The target is the HTH-type transcriptional repressor Sco4008 C-terminal domain-containing protein from Actinomycetes.

Target sequence: MDPTDLPGYAGRIHDYFAAQPEHFRLMTWGQLELAAPGVRPDDAIQRAAAHRIEQLRTAQETGHLDPAWDPLDVLVFVNQIAMSWANRPDLARTLSPEDHALHLAARRAAIVAAVQRLFPATP

Starting nanobody, numbered sequentially along the chain: QLQLVESGGGLVQAGGSLRLSCTASGSARAMGWFRQGPGKEREFVAVINVKLGATYYVDSVKGRFTISRDNAKNTLYLQMNSLKSEDTAVYYCAAIGSGFSLSDYWGKGTRVTVSS

Computed backbone of the complex, before any changes:
């Protein structure tokens, strides 16, 4: 994750799950299991999240990301926007997908634009 | 039904420029360009969201190609600069319709040949 280019990060996450929808299904199933009472995330997941939060905090301190945001909220919002269409296979299937490549590209462009408006890329 | 008519294809030398046009007969939510080179599968080139104006390009054309749209003329453009022999293809205009069906529409294509 490049915290100075969150729009680019969101586009790459979209591309990953568009190409690997089985990985998205596994991730979603794992999140449902973690929602069960008494279940705790493993240490690798916790360390990865902490590392990303520190990257975002550092970007705020160096003027590359708006310091008004809580970095955990930034991480959650950017990831949810990036995965928005992966979360809606029902809507994706209701399109006439003879050539879904245009739809994937248009969705990617919209995802990147949404994140750019919230968390603009900085030089 | 949405009809798409491409124009502007032709023969151009490597390093040159060419501008493709696509006139649409009706409303679209997104429009884009695809291309099919000799012996290759059709590949995505660029897209623009009509209302939002957001764009996306395949990596091989970033910095060289620019997609744009004239809303008054209902016309999509592809400005192609710094053309290379690998850009030789039939270029197709494509659109996502604005109705609930979200149907896809395609033009017949315009040929671009880049000579070395």
């Amino acid at each position: 994750m490049d915290p100075t280019d969150l729009p680019g990060y969101a586009g790459r996450i979209h591309d990953y799950f568009a190409a690997q929808p089985e990985h998205f299904r596994l991730m979603t199933w794992g999140q449902l299991e973690l929602a069960a009472p008494g279940v705790r995330p493993d240490d690798a997941i916790q360390r990865a999240a902490a590392h990303r939060i520190e990257q975002l905090r550092t970007a705020q301190e160096t003027g590359h990301l708006d310091p008004a945001w809580d970095p955990l909220d930034v991480l959650v919002f950017v990831n949810q926007i990036a995965m928005s269409w992966a979360n809606r296979p029902d809507l994706a299937r209701t399109l006439s997908p003879e050539d879904h490549a245009l739809h994937l590209a248009a969705r990617r462009a919209a995802i990147v634009a949404a994140v750019q408006r919230l968390f603009p890329a900085t030089p | 039904q949405l009809q798409l008519v491409e124009s502007g294809g032709g023969l151009v030398q490597a390093g040159g420029s060419l501008r493709l046009s696509c006139t649409a007969s009706g409303s679209a939510r997104a429009m884009g360009w695809f291309r099919q080179g000799p012996g290759k599968e059709r590949e995505f080139v660029a897209v623009i969201n009509v209302k939002l104006g957001a764009t996306y390009y395949v990596d091989s054309v970033k910095g060289r190609f620019t997609i744009s749209r004239d809303n008054a003329k209902n016309t999509l453009y592809l400005q192609m600069n710094s053309l290379k022999s690998e850009d030789t293809a039939v270029y197709y205009c494509a659109a996502i319709g604005s109705g609930f069906s979200l149907s896809d529409y395609w033009g017949k294509g315009t040929r671009v040949t880049v000579s070395s």

All structures and effects on binding described here are computed, not measured.

The first variant puts A94Y into the starting nanobody, our initial reference, and is strongly disfavored by the calculation. Binder A94 only grazes target L102, and with tyrosine there the model cannot place the nanobody reliably. A phenol ring probably needs more room than this methyl-sized position offers.

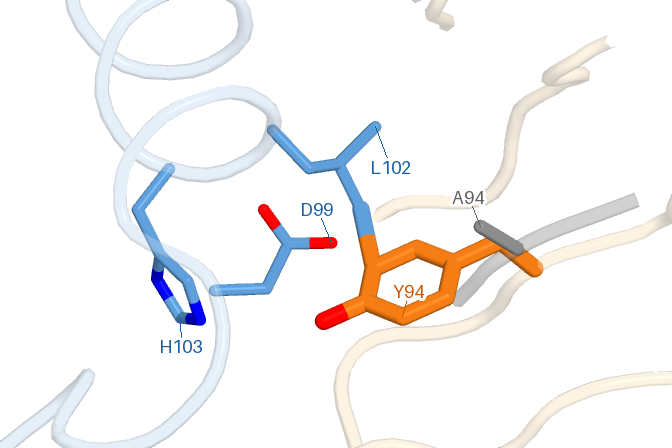
A94Y near target D99, L102 and H103, with the old side chain in gray, the new one in orange and target residues in blue. Each close-up shows one of several predicted models, with close polar atoms joined by dashes; the text counts only contacts that most of the models share.

A54Y is predicted to impair binding severely. In the reference, binder A54 rests against target A109, whereas the variant has no well-defined binding mode. Two alanines in contact bring their backbones close together, so a large side chain may wedge the surfaces apart.

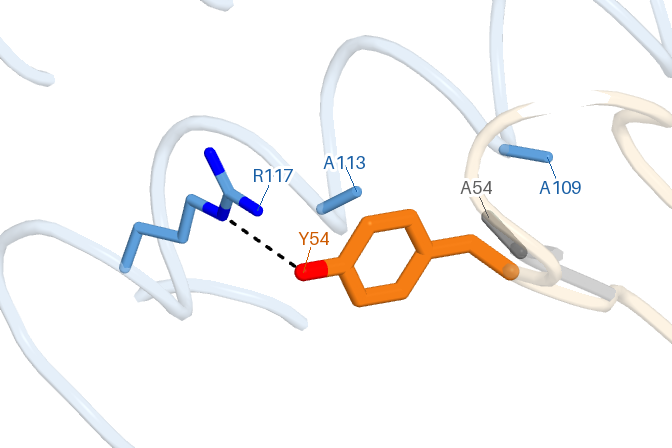
A54Y beside target A109, A113 and R117.

Combining N49G, L52I and I96H gives a variant that is far inferior by the score. Binder N49 sits at the edge of contact with target A106, A109 and A110, while L52 lies on target A110 and A113, and I96 on target L102 and H103. The mutations remove one side chain, move the branch point of another and make the third a polar ring. No convincing complex emerges, and the loss cannot be assigned to any one of them.

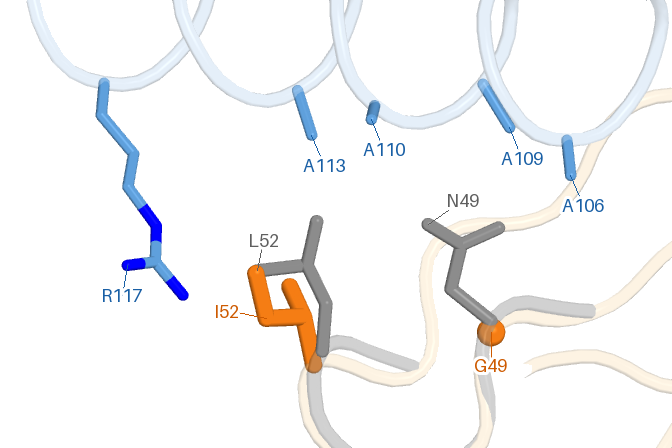
L52I and N49G, superimposed on the reference pose, with target A106, A109, A110 and A113.

The calculation strongly disfavors V47T, A54L and L102I together. Binder V47 normally covers target L102, A105 and A106, with A54 against target A109 and the binder's own L102 against target L95 in a loop. The variant finds no dependable orientation. A hydroxyl on a nonpolar patch, extra bulk at 54 or altered branching at 102 could each contribute.

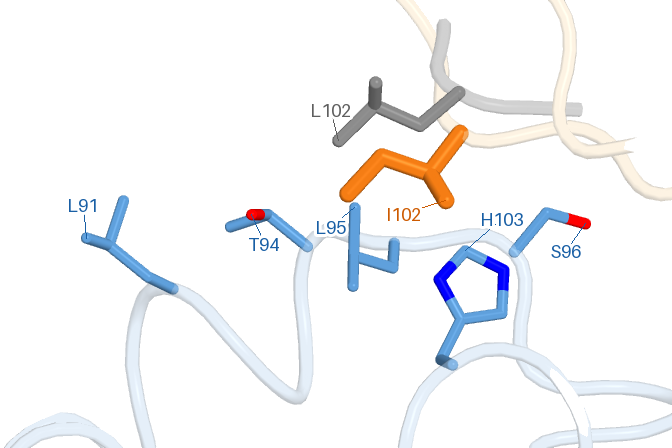
Binder L102I, overlaid on the reference pose, near target L91, L95 and H103.

I96K on its own is far inferior by the score. The isoleucine lies against target L102 and H103, but the lysine variant is too uncertainly placed for its contacts to be read. I suspect that this part of the target tolerates a long, positively charged side chain poorly.

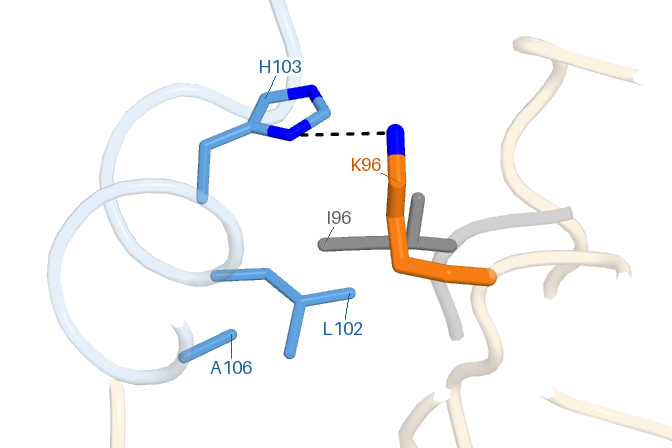
I96K with target L102, H103 and A106.

With Y56W, predicted binding is essentially unchanged, and the reference keeps its tyrosine. Binder Y56 spans target A105, R108 and A109, whereas tryptophan leans on R108 alone. Aromatic rings lie well against arginine, and the broader indole may make up there for the alanine contacts it gives away.

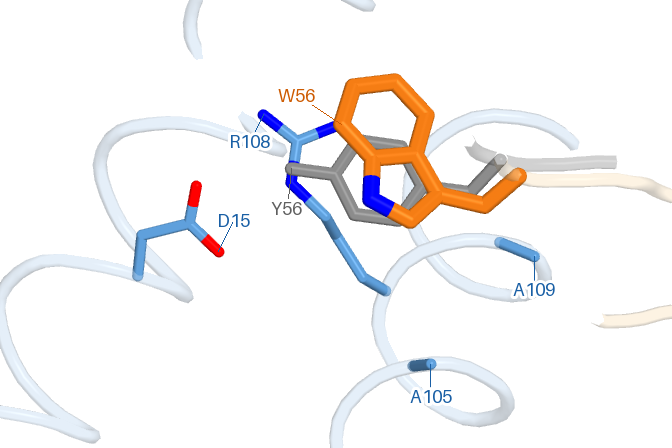
Y56W among target D15, A105, R108 and A109.

At the same position, Y56I is predicted to impair binding greatly. The ring that covers target A105, R108 and A109 is gone, and the model no longer settles on a complex. Since isoleucine is amply hydrophobic, the flat shape shared by tyrosine and tryptophan seems to matter more than greasiness alone.

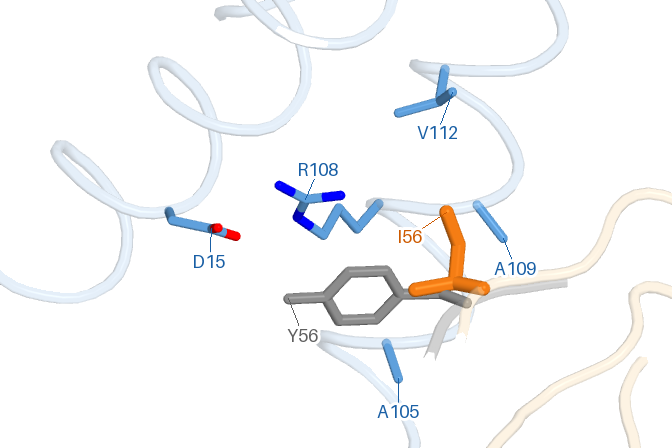
Y56I facing target A105, R108, A109 and V112.

Y56T is disfavored by the calculation, though less heavily. Threonine is presumably too short to replace the ring across target A105, R108 and A109, and its variant also lacks a reliable placement. The contacts do not explain why it costs less than isoleucine.

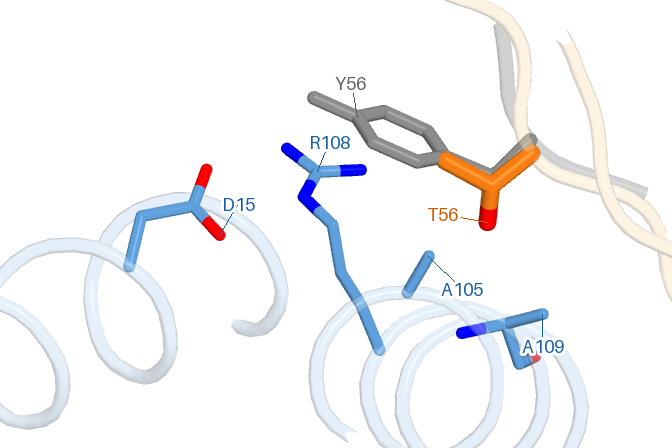
Y56T with target D15, A105, R108 and A109.

A variant carrying A54Y, A95P and I96V is far inferior by the score. The original residues meet target A109, brush target L102, and rest on target L102 and H103, respectively; no trustworthy arrangement replaces these contacts. A54Y is very costly by itself, so we learn little about the proline's backbone restraint or the valine's shorter reach.

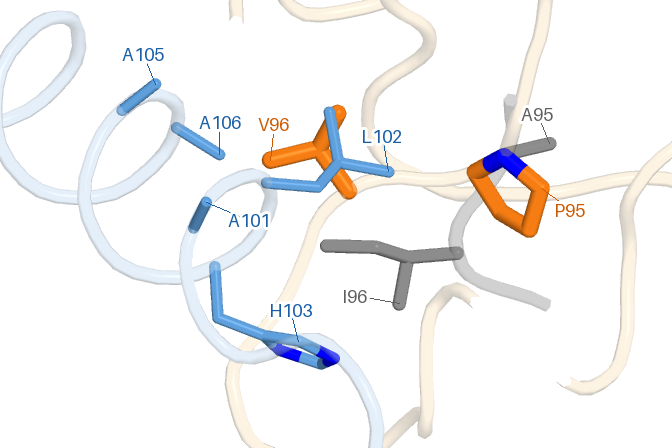
I96V and A95P, placed on the reference pose, near target L102, H103 and A106.

Taken alone, A54L is heavily disfavored by the calculation. The close fit of binder A54 against target A109 gives way to an ill-defined complex. Leucine and tyrosine both do badly here, which points to size as the likely problem.

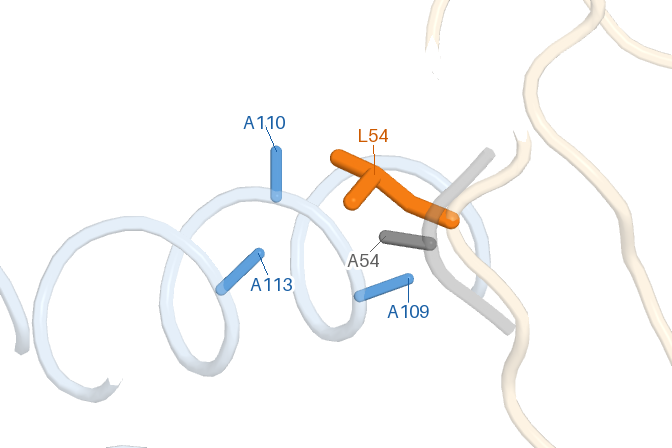
A54L opposite target A109, A110 and A113.

I96E is predicted to improve binding, and this variant becomes the reference. Where isoleucine simply lies against target L102 and H103, glutamate forms a hydrogen bond to H103 and a salt bridge with target R107. Binder D104 loses its own hydrogen bond to H103 in the exchange. The new charge pair apparently outweighs what is given up, and the nearby arginine would also account for the result with lysine.

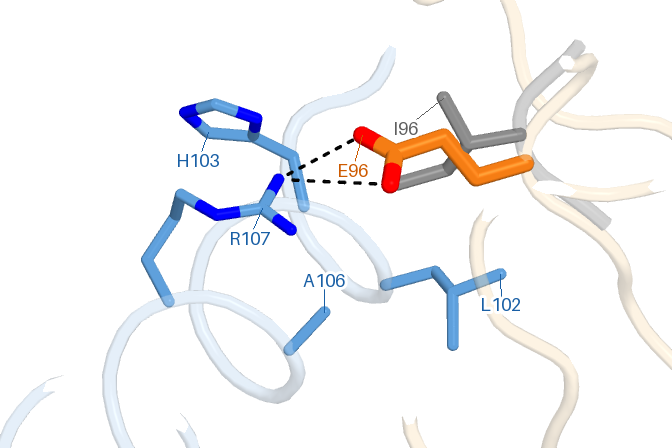
I96E with target L102, H103, A106 and R107.

Reversing that charge with E96R leaves the design far inferior by the score. The glutamate's links to target H103 and R107 are removed, and the nanobody has no clear position on the target. Repulsion from R107 is the simplest reading, consistent with both basic residues tried at 96, and the glutamate stays.

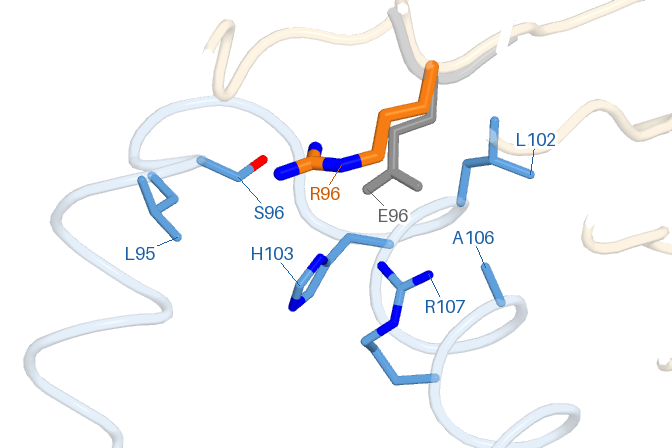
E96R, superimposed on the reference pose, near target L102, H103 and R107.

Together, Y56E, L102W and D104M are predicted to impair binding sharply. In the current reference, binder Y56 lies on target R108, and binder L102 touches target L95, S96 and H103 while making a main-chain hydrogen bond with L95. Binder D104 contacts target L102 and sits near the like-charged target D99. The variant yields no credible complex. Losing the ring at 56 or crowding the target loop with tryptophan might be responsible, but the effects are not separable.

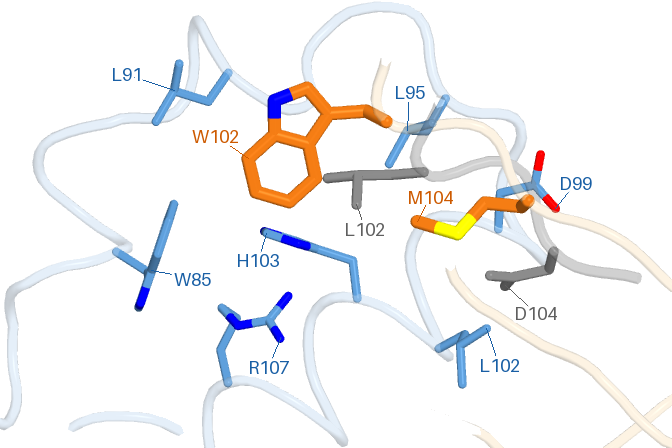
Binder L102W and D104M amid target L91, L95, D99, L102 and H103.

The calculation disfavors A95I. Binder A95 makes only glancing contact with target L102, and enlarging it leaves the docking uncertain. So faint a contact explains little, although a branched side chain could disturb the nanobody's own packing next to E96.

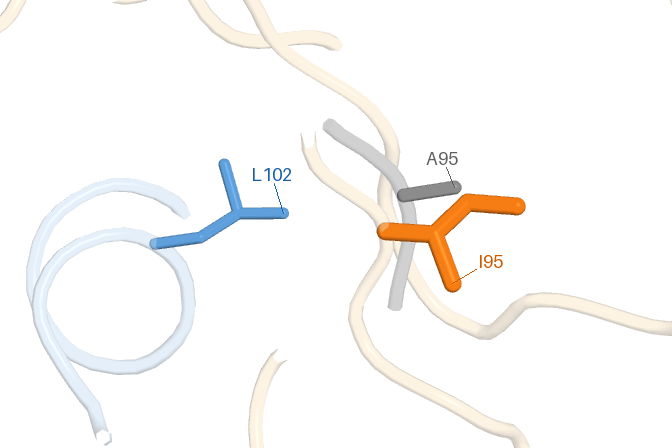
A95I beside target L102.

By the score, G32F is far inferior to the reference. Binder G32 is just within reach of target L102, and the phenylalanine variant adopts no definite binding mode. The space beside a glycine can look like a cavity to fill, but here it may be clearance that the target leucine needs.

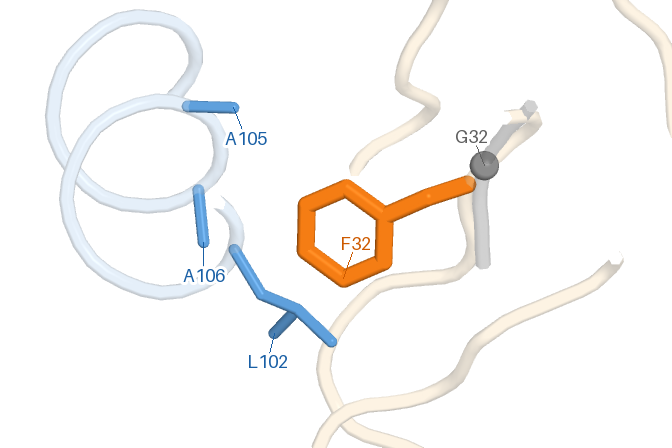
G32F near target L102, A105 and A106.

A30L is predicted to impair binding by a wide margin. Binder A30 skims target L102 and A106, and with leucine the model loses any firm placement. As at 32, 94 and 95, a lightly contacting small residue appears to have little room to grow.

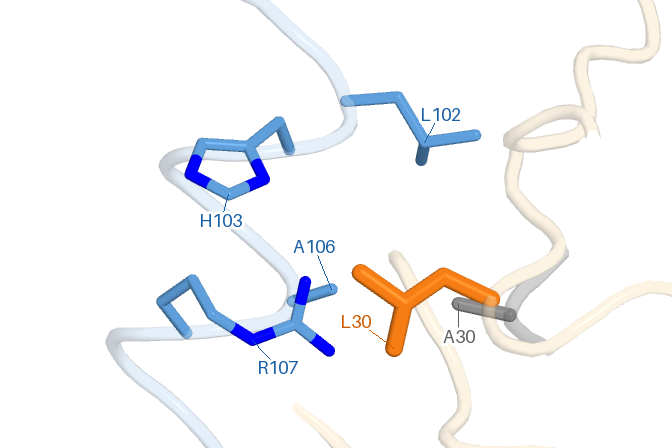
A30L, overlaid on the reference pose, with target L102, H103, A106 and R107.

D104T is favored by the calculation and joins E96 in the reference. The aspartate holds a negative charge close to target D99; threonine instead hydrogen-bonds to D99 and nestles against it, while keeping the contact with target L102. Elsewhere, binder R42 gains a salt bridge with target E98, binder W106 also meets E98, and binder L102 reaches target L91. Replacing a repulsion with a hydrogen bond plausibly lets this whole end of the interface sit better.

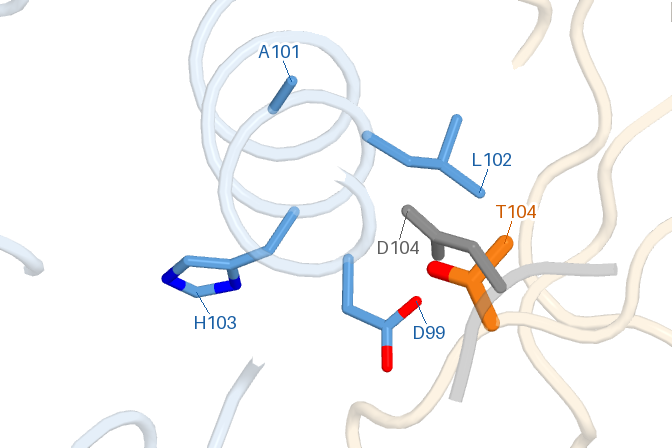
D104T with target D99, A101, L102 and H103.

Adding N49L, K51A and T104V produces a variant that is superior by the score, and all three are carried forward. Binder N49 scarcely reaches target A110, whereas leucine covers target A106, A109 and A110, a patch of methyl groups well suited to a nonpolar partner. Position 51 has no persistent target contact as either lysine or alanine. Valine at 104 stays against target D99 and L102 but gives up the hydrogen bond. Also lost are the salt bridge from binder R42 to target E98 and the contacts of binder L52 and A54 with target A113 and A109, respectively. The leucine's packing is an attractive explanation for the net gain, but no variant tests it alone.

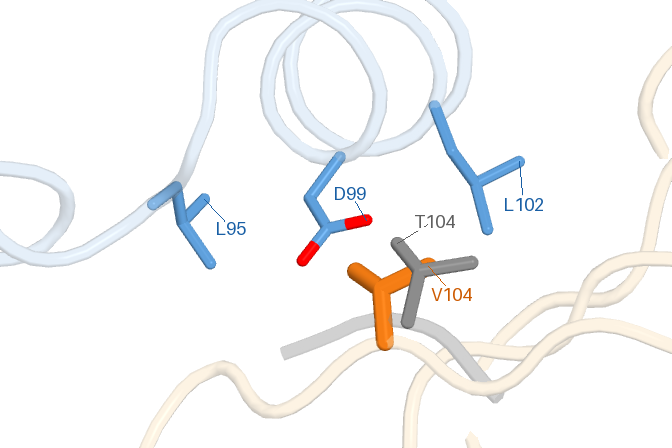
T104V near target L95, D99 and L102.

On this background, Y56K is predicted to impair binding, so tyrosine is retained. Lysine still lies along target R108, as the ring does, but brings a positive charge close to the arginine. That repulsion, together with the loss of a flat aromatic face, probably accounts for the drop.

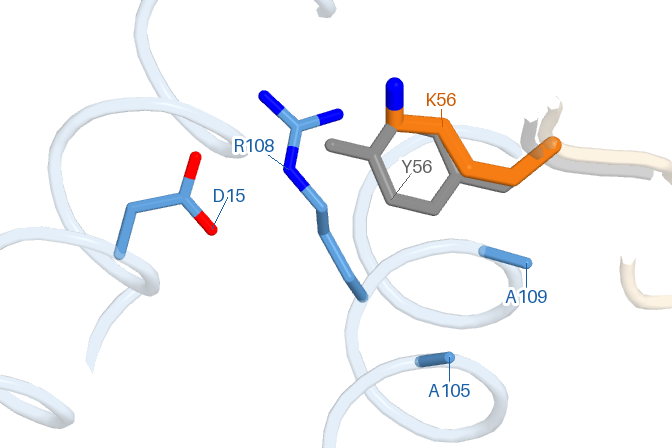
Y56K alongside target D15, A105, R108 and A109.

The best design overall differs from the start by N49L, K51A, I96E and D104V. It is far superior to the starting nanobody by the score, although its interface is predicted with only moderate confidence.

Its sequence is: QLQLVESGGGLVQAGGSLRLSCTASGSARAMGWFRQGPGKEREFVAVILVALGATYYVDSVKGRFTISRDNAKNTLYLQMNSLKSEDTAVYYCAAEGSGFSLSVYWGKGTRVTVSS

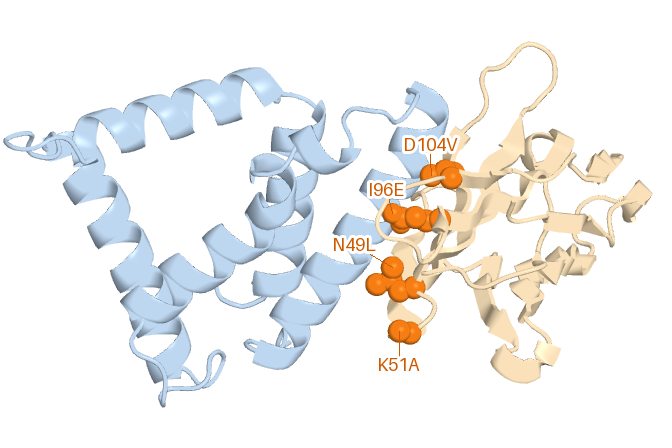
The whole final complex, with the target in pale blue, the binder in pale orange and the side chains that differ from the start as orange spheres.

What the predictions favor against this target is a close-fitting nonpolar surface over its alanine-rich helix, with the charges around it respected. Binder F34 covers target A101 and L102, F44 and V47 gather around target A105, and V47 and L49 continue the packing across target A106, A109 and A110. Position 96 does best as a glutamate paired with target R107, and position 56 as an aromatic residue, tyrosine or tryptophan, against target R108. Near target D99, the preferred designs have a compact, uncharged threonine or valine at 104. Binder W106 meets target E98 and D99, and binder L102 lies on target L91 and A92, though neither these two nor the phenylalanines and V47 are tested individually.

The calculations argue against a positive charge at 96 or 56, an aspartate at 104, and isoleucine or threonine in place of the ring at 56. They also favor keeping binder positions 30, 32, 54, 94 and 95 small, since every larger side chain tried alone at those sites is predicted to impair binding.